# Nanobody replacements against a bacterial FkbM methyltransferase domain protein

The target is a bacterial protein containing an FkbM methyltransferase domain, and the binder is a 115-residue nanobody. All structures and binding changes here are model predictions, not experimental observations.

Target sequence: MTLIDYLSLDVEGHELNVLKGIDFNNVRINVLTIENNPPSNNIYGDDSIRTLMFENNFILWGRTIGLDDIFVFLNNI

Starting nanobody: QVQLQESGGGLVQAGGSLRLSCAASGSISGIDALTWYRQAPGKQREWVATMIRDDILYYASSVEGRFTLSRDNAKNTVYLQMNSLKPEDTAVYYCNLAWDLSQYWGQGTQVTVSS

Predicted complex (target, then binder):
């Protein structure tokens, strides 16, 4: 298990592909900022970066001024 | 210090419906996110659905089209309407509230779907 406190991901539109390459079962990342500009927002939840992060137990905490999404890993009960 | 209380779970036959409630002890109008998770015995916790600030809604692919999030700010409650329930939806359902750099969990409510 590799532990990373903070990761910033800004790869010029390749963010989803990079995220798909992370093995979240073997790498725990506490906080992740990911460029998402513009987000593919749909009232029915059609945003691949956000839904992938929710599936991997992250919460969308907010956005930076630089149009990054801030994801925070869930606490245990 | 926010407290959450899930309710609305129970035993239902496949194809049936349940509405879960996540009631907060304080206002939910300014929250960052409210998320439903579920966990079946011996399985990892699974994301179900998320409501973020400004009422943007996201659903896991396994529940999309069957489950619907809504909220009632006057009651400080978020609902998860679960239709067309399947045995694989059987789990304890938890709500998580993200607010002001903190996360809060409810105690969970059991949903059991019989075939």

Residues are numbered sequentially along each chain, without an antibody numbering scheme.

The starting design sits across a helix, two strands and the terminal loop of the target. Binder Trp47, Thr50 and Tyr58 cover the helix around target Phe54, and binder Ile52 meets target Leu60. In CDR3, Ala98, Leu101 and Gln103 gather around target Trp61. Framework residues Tyr37, Arg45, Tyr94 and Trp105 rest against target Leu74 or Ile77.

Each round modifies the incumbent, the best design so far, which is initially this starting nanobody.

## Round 1: p.Asn96Asp

Asn96 in CDR3 only grazes target Ile59 and Leu74. Relative to the incumbent, p.Asn96Asp makes the predicted interaction neither stronger nor weaker, and it is not kept.

Asp96 rests against target Leu74 and binder Arg45 hydrogen-bonds to that residue's backbone, but binder Leu101 and Trp105 each lose a contact. These changes may cancel.

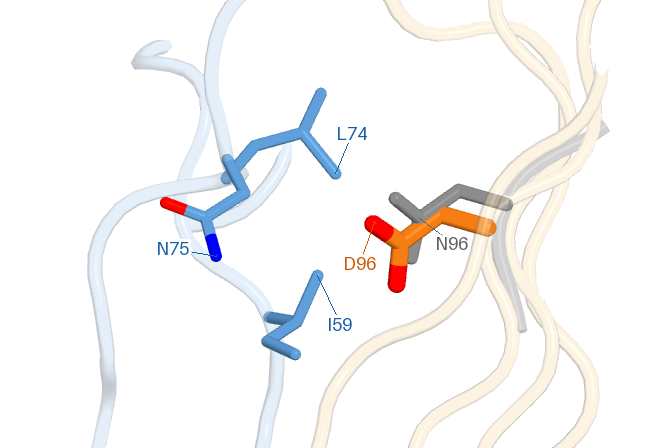
Close-up of p.Asn96Asp near target Ile59, Leu74 and Asn75, with the old side chain gray, the new one orange and target residues blue. Throughout, dashed lines are the polar contacts of just the one model drawn; the text follows the consensus of the predictions, so the two can differ.

## Round 2: p.Tyr58Gln and p.Ala98Met

Tyr58 in CDR2 lies against target Asp47, Arg50, Thr51 and Phe54 and hydrogen-bonds to Arg50. Ala98 in CDR3 touches target Ile59 and Trp61. The modelled interface after both replacements is plausibly far less stable, so the incumbent stays.

The variant has no reliable placement on the target. Losing the tyrosine ring could be responsible, but the two effects cannot be separated.

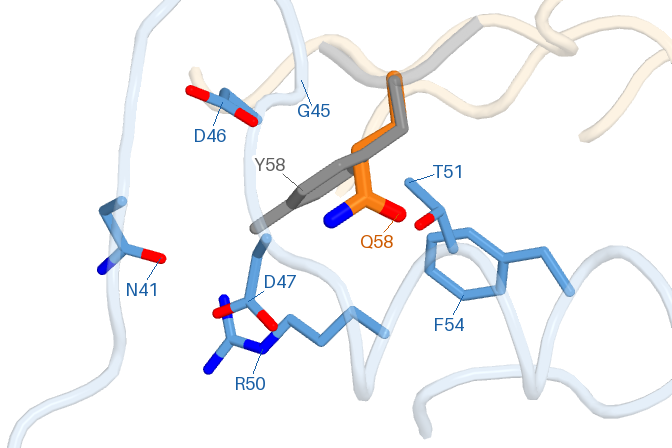
The p.Tyr58Gln replacement near target Asp47, Arg50, Thr51 and Phe54, with the variant laid onto the earlier design's pose.

## Round 3: p.Tyr58Trp and p.Ser102Ala

Tyr58 has the same helix contacts, while Ser102 in CDR3 brushes target Trp61. The predicted effect of this pair is that binding gets much weaker, and it is dropped.

Again no dependable pose emerges. Tryptophan is bulkier than tyrosine and lacks its hydroxyl, so aromatic character alone may not suffice, although Ala102 could also contribute.

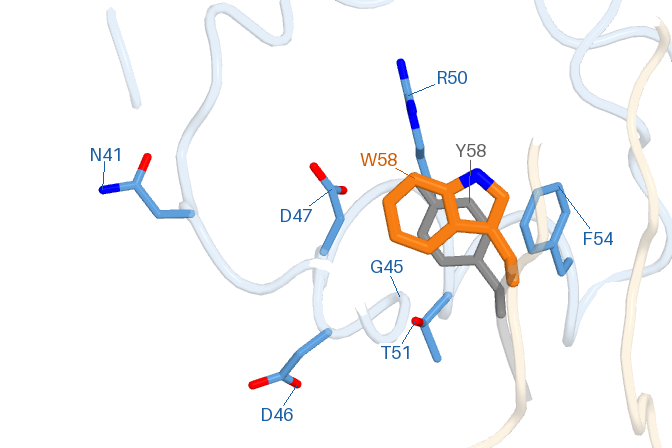
Close-up of p.Tyr58Trp with target Asp47, Arg50, Thr51 and Phe54.

## Round 4: p.Tyr58Thr and p.Asp100Phe

The helix-facing Tyr58 is replaced along with CDR3 Asp100, which lightly touches target Trp61. Introduced into the binder, the pair compromises computed affinity and is not kept.

Thr58 reaches only target Thr51. The nanobody shifts, with Phe100 meeting target Ile65 and forming a backbone hydrogen bond with target Arg63. Binder Asp32 and Tyr37 gain contacts, while Trp47, Ile52 and Tyr94 lose some. The new arrangement apparently fails to repay what is lost.

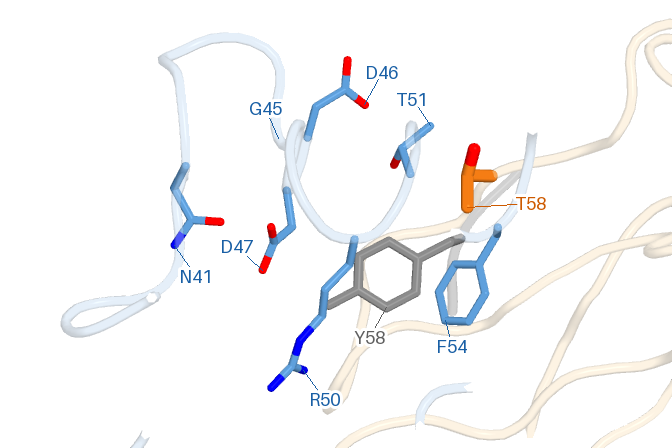
Close-up of p.Tyr58Thr with target Asp47, Arg50, Thr51 and Phe54.

## Round 5: p.Ile52Thr and p.Ala98Tyr

Ile52 in CDR2 leans on target Leu60, and Ala98 touches target Ile59 and Trp61. The binder with both replacements is a stronger predicted hit and becomes the incumbent.

Tyr98 spans target Ile59, Trp61, Val72 and Leu74, while Thr52 only skims Leu60. Binder Ala33 gains target Ile59, though binder Tyr58 and Gln103 each lose a contact. A large ring plausibly covers this hydrophobic strand surface better than a methyl group, but neither replacement is tested alone.

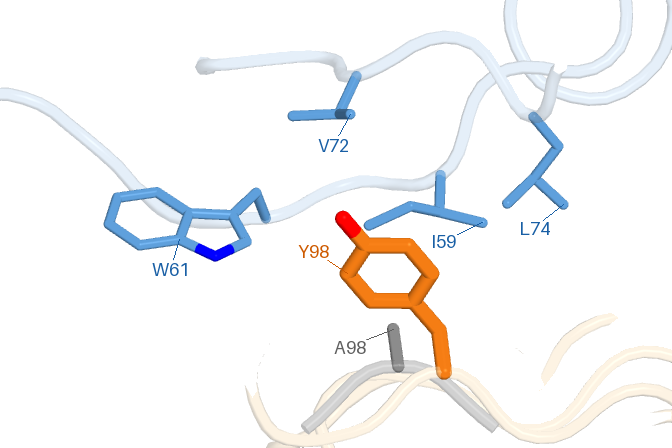
Close-up of p.Ala98Tyr with target Ile59, Trp61, Val72 and Leu74.

## Round 6: p.Tyr58Pro

In this incumbent, Tyr58 contacts target Arg50 and Phe54 and hydrogen-bonds to Arg50. Consider p.Tyr58Pro, which is expected to worsen binding greatly and is set aside.

The model cannot place the variant with confidence. This single replacement shows that position 58 matters, though proline may both remove the helix contacts and distort the binder's backbone.

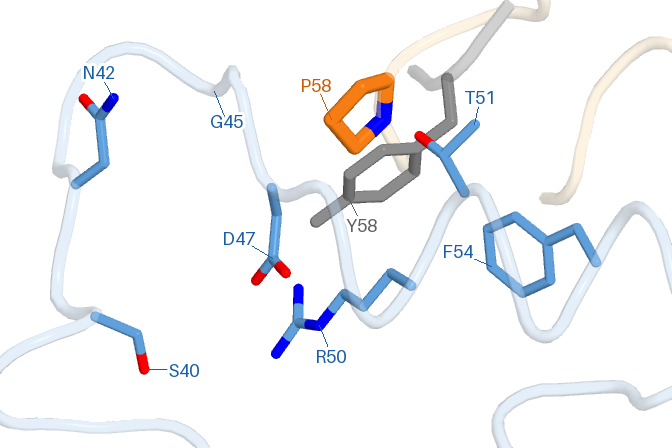
Close-up of p.Tyr58Pro with target Asp47, Arg50, Thr51 and Phe54.

## Round 7: p.Thr52Trp and p.Ile56Ala

These CDR2 residues make only glancing contact, Thr52 with target Leu60 and Ile56 with target Arg50. Relative to the incumbent, the pair makes the predicted interaction weaker and is dropped.

Trp52 lies against target Leu60 and hydrogen-bonds to its backbone, while Ala56 has no persistent partner. These contacts do not readily explain the decline.

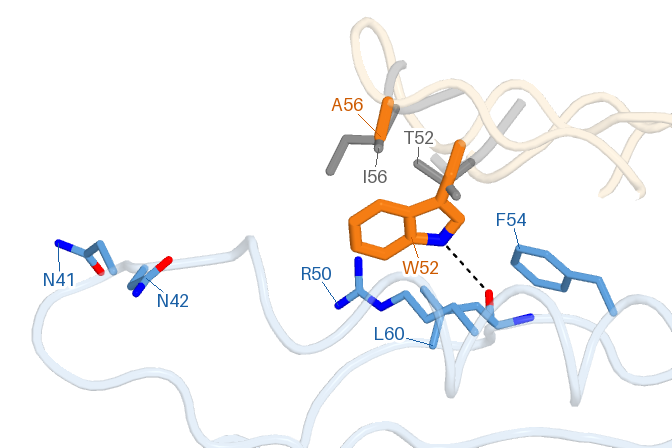
Close-up of p.Thr52Trp and p.Ile56Ala with target Arg50, Phe54 and Leu60.

## Round 8: p.Arg53Ile and p.Tyr59Phe

In CDR2, Arg53 hydrogen-bonds to the backbone of target Trp61, and Tyr59 has no consistent contact. The modelled interface after both replacements is plausibly as stable as before, so the incumbent stays.

Ile53 merely brushes target Leu60, Trp61 and Gly62. Phe59 meets target Tyr44, and binder Leu57 forms backbone hydrogen bonds with target Ile43 and Gly45. These gains may offset the lost arginine bond and contacts lost by binder Ala33 and Tyr98.

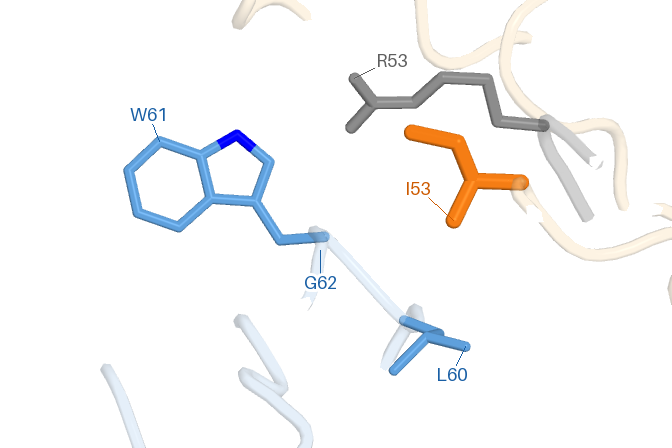
Close-up of p.Arg53Ile with target Leu60, Trp61 and Gly62.

## Round 9: p.Tyr98Val and p.Gln103Lys

Tyr98 covers target Ile59, Trp61, Val72 and Leu74, and Gln103 in CDR3 also touches Leu74. The predicted effect of the pair is that binding gets far weaker, and it is discarded.

The pose shifts. Lys103 still meets target Leu74, but Val98 retains only Ile59. Valine is probably too short to span the patch, though the added charge may share the blame.

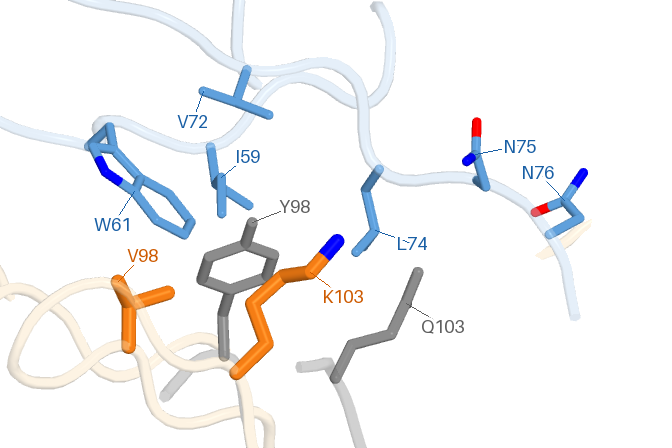
Close-up of p.Tyr98Val and p.Gln103Lys with target Ile59, Trp61, Val72, Leu74 and Asn75.

## Round 10: p.Ile31Ala and p.Thr50Val

Ile31 in CDR1 has no lasting target contact, and Thr50 in CDR2 sits against target Phe54. Introduced into the binder, the pair improves computed affinity and is carried forward.

The contact partners are unchanged. Valine swaps threonine's hydroxyl for a methyl group, which may better suit the nonpolar ring of target Phe54. An indirect contribution from Ala31 remains possible.

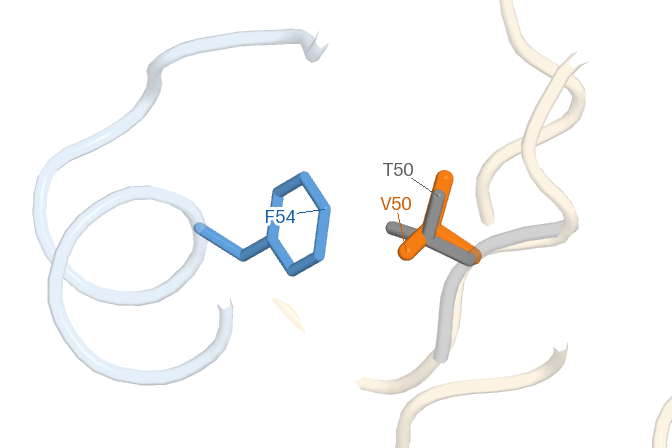
Close-up of p.Thr50Val with target Phe54.

## Round 11: p.Asp32Asn

Asp32 in CDR1 grazes target Leu60 and Trp61. The binder with p.Asp32Asn is a stronger predicted hit and becomes the incumbent.

Asn32 nestles against target Trp61 and hydrogen-bonds to its backbone. Binder Tyr98 and the backbone of binder Asp100 also engage Trp61, and binder Asn96 settles on target Leu74. The neutral amide can donate a hydrogen bond, unlike a carboxylate, and probably costs less to bury beside the indole ring.

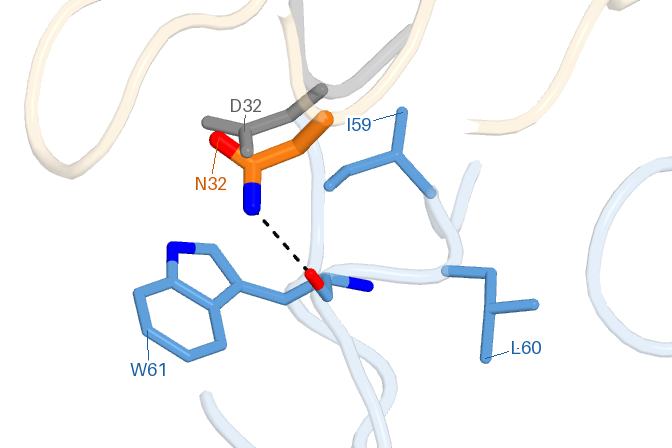
Close-up of p.Asp32Asn with target Ile59, Leu60 and Trp61.

## Round 12: p.Tyr98Met and p.Gln103His

Tyr98 now contacts target Ile59, Trp61 and Leu74. Gln103 touches Leu74 and hydrogen-bonds to the backbone and side chain of target Asn75. Consider this pair, which is expected to worsen binding and is not kept.

Met98 reaches target Ile59, Trp61 and Val72 but misses Leu74. His103 keeps Leu74 without the Asn75 bonds. Either loss could account for the decline.

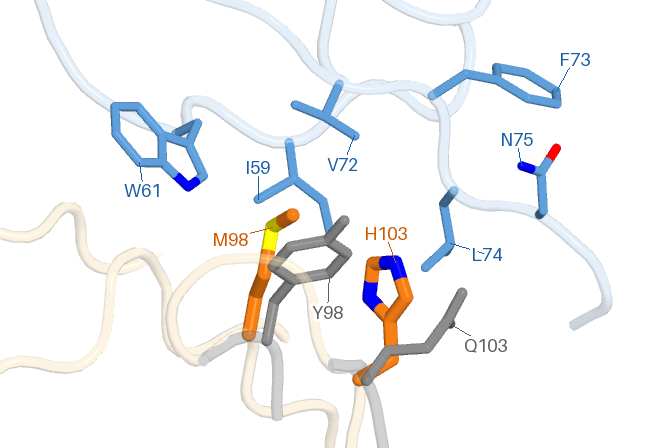
Close-up of p.Tyr98Met and p.Gln103His with target Ile59, Trp61, Val72, Leu74 and Asn75.

## Round 13: p.Tyr58Ile and p.Tyr98Gln

Tyr58 contacts target Asp47, Arg50 and Phe54, hydrogen-bonding to Arg50, while Tyr98 covers the strand patch. Relative to the incumbent, the pair makes the predicted interaction much weaker and is dropped.

Ile58 keeps target Arg50 and Phe54 but loses Asp47 and the hydrogen bond. Gln98 misses target Leu74, and binder Ala33, Tyr37 and Asn96 also lose contacts. Removing both rings probably loosens two regions at once.

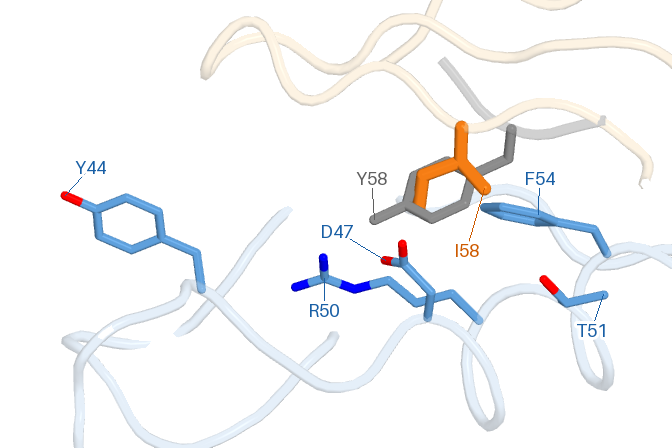
Close-up of p.Tyr58Ile with target Asp47, Arg50, Thr51 and Phe54.

## Round 14: p.Asn32Tyr and p.Gln103Arg

Asn32 hydrogen-bonds to the backbone of target Trp61, and Gln103 to target Asn75. The modelled interface after both replacements is plausibly far less stable, so the incumbent stays.

Tyr32 still touches target Trp61 and Arg103 touches target Leu74, but the hydrogen bonds disappear. Binder Tyr58 and Tyr98 each lose a contact too. Extra bulk seems a poor substitute for well-placed amides.

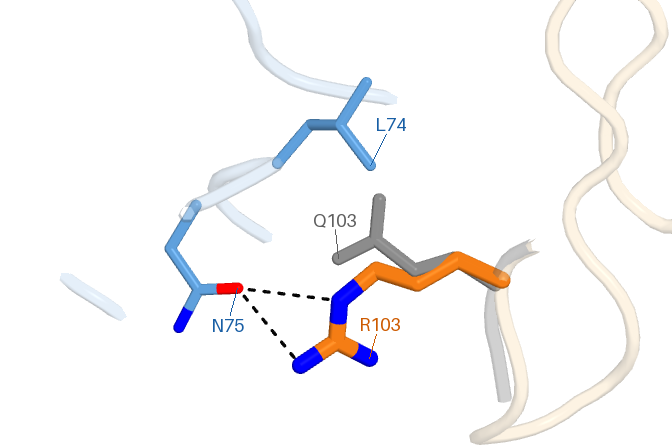
Close-up of p.Gln103Arg with target Leu74 and Asn75.

## Round 15: p.Tyr58Arg and p.Tyr98Leu

Tyr58 lies on the target helix, bonded to Arg50, and Tyr98 spans target Ile59, Trp61 and Leu74. The predicted effect of the pair is that binding gets much weaker, and it is discarded.

Arg58 keeps target Phe54 but brings positive charge close to target Arg50, while Leu98 falls short of target Leu74. Repulsion and reduced coverage probably outweigh new hydrogen bonds from binder Asp100 and Gln103.

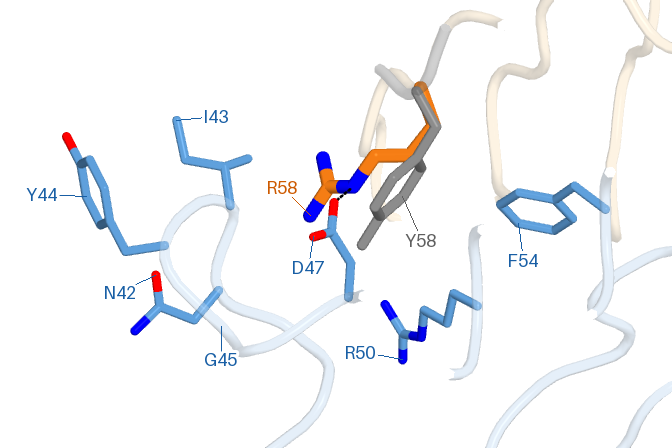
Close-up of p.Tyr58Arg with target Asp47, Arg50 and Phe54.

## Round 16: p.Tyr98His

Tyr98 rests on target Ile59, Trp61 and Leu74. Introduced into the binder, p.Tyr98His compromises computed affinity and is not kept.

His98 retains only target Ile59, binder Asn96 and Gln103 lose target Leu74, and binder Tyr37 loses target Ile77. This isolated replacement suggests that a smaller, more polar ring can neither cover the patch nor support its neighbors as well.

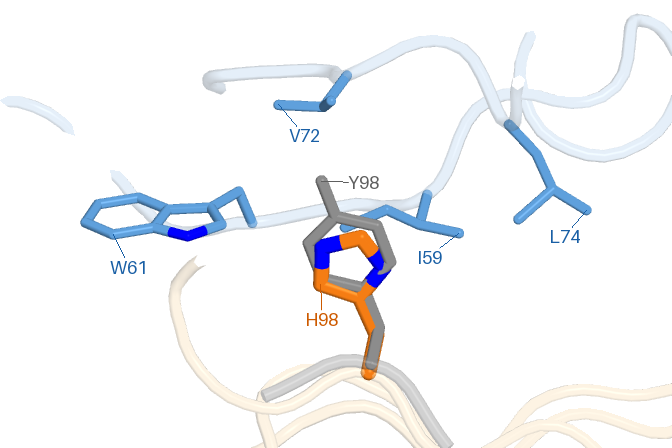
Close-up of p.Tyr98His with target Ile59, Trp61, Val72 and Leu74.

## Round 17: p.Val50Ala and p.Asn96Arg

Val50 touches target Phe54, and Asn96 touches target Leu74. The binder with both replacements is a far weaker predicted hit, so the incumbent stays.

Both contacts persist, and Arg96 hydrogen-bonds to the backbone of target Asn75. Binder Arg45 trades target Ile77 for hydrogen bonds to target Asn57 and Asn76, while binder Tyr58 and Trp105 lose contacts. Alanine may cover Phe54 too thinly, or the long arginine may disturb its neighbors.

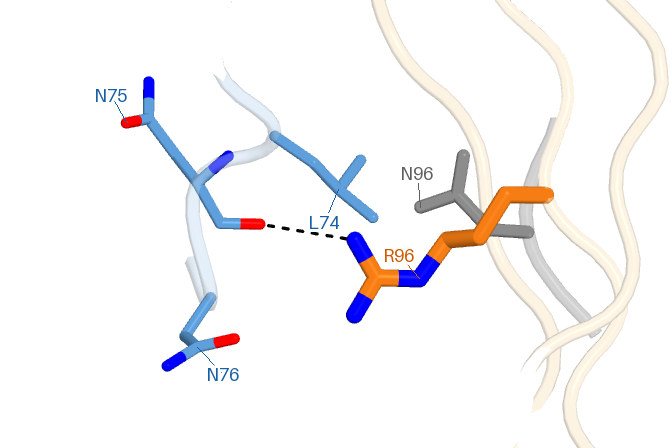
Close-up of p.Asn96Arg with target Leu74, Asn75 and Asn76.

## The resulting design and what the target favors

The best design overall comes from round 11 and carries p.Ile31Ala, p.Asp32Asn, p.Thr50Val, p.Ile52Thr and p.Ala98Tyr. It is predicted to bind far better than the start, with a confidently modelled interface.

Final nanobody: QVQLQESGGGLVQAGGSLRLSCAASGSISGANALTWYRQAPGKQREWVAVMTRDDILYYASSVEGRFTLSRDNAKNTVYLQMNSLKPEDTAVYYCNLYWDLSQYWGQGTQVTVSS

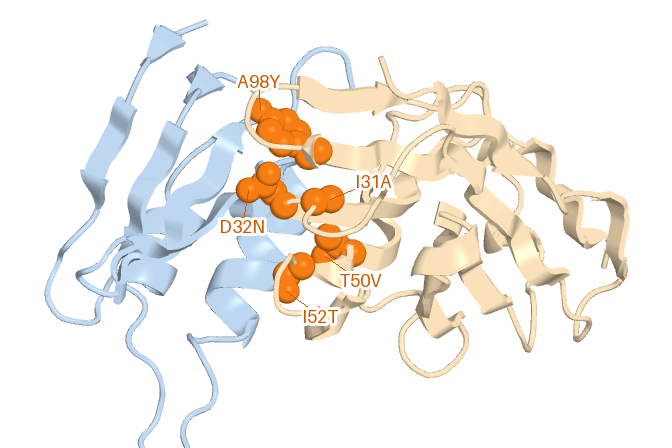
The whole final complex, with the target pale blue, the binder pale orange and side chains that differ from the start as orange spheres.

The predictions favor two binder tyrosines: Tyr58 against target Asp47, Arg50 and Phe54, and Tyr98 across target Ile59, Trp61 and Leu74. They also favor neutral amides, with binder Asn32 bonding to the target Trp61 backbone and binder Gln103 to target Asn75. Binder position 50 seems suited to a compact hydrophobe such as valine beside target Phe54, and position 96 to a short polar side chain. Throughout the retained designs, framework Trp47 covers the helix, while Tyr37, Arg45 and Trp105 lie near the target's terminal loop.

The predictions disfavor replacing either tyrosine, charge or bulk at binder position 32, and long cationic side chains at 58, 96 or 103. Most of these preferences come from paired replacements, so the clearest evidence concerns Asn32, Tyr58 and Tyr98, each tested by a single change.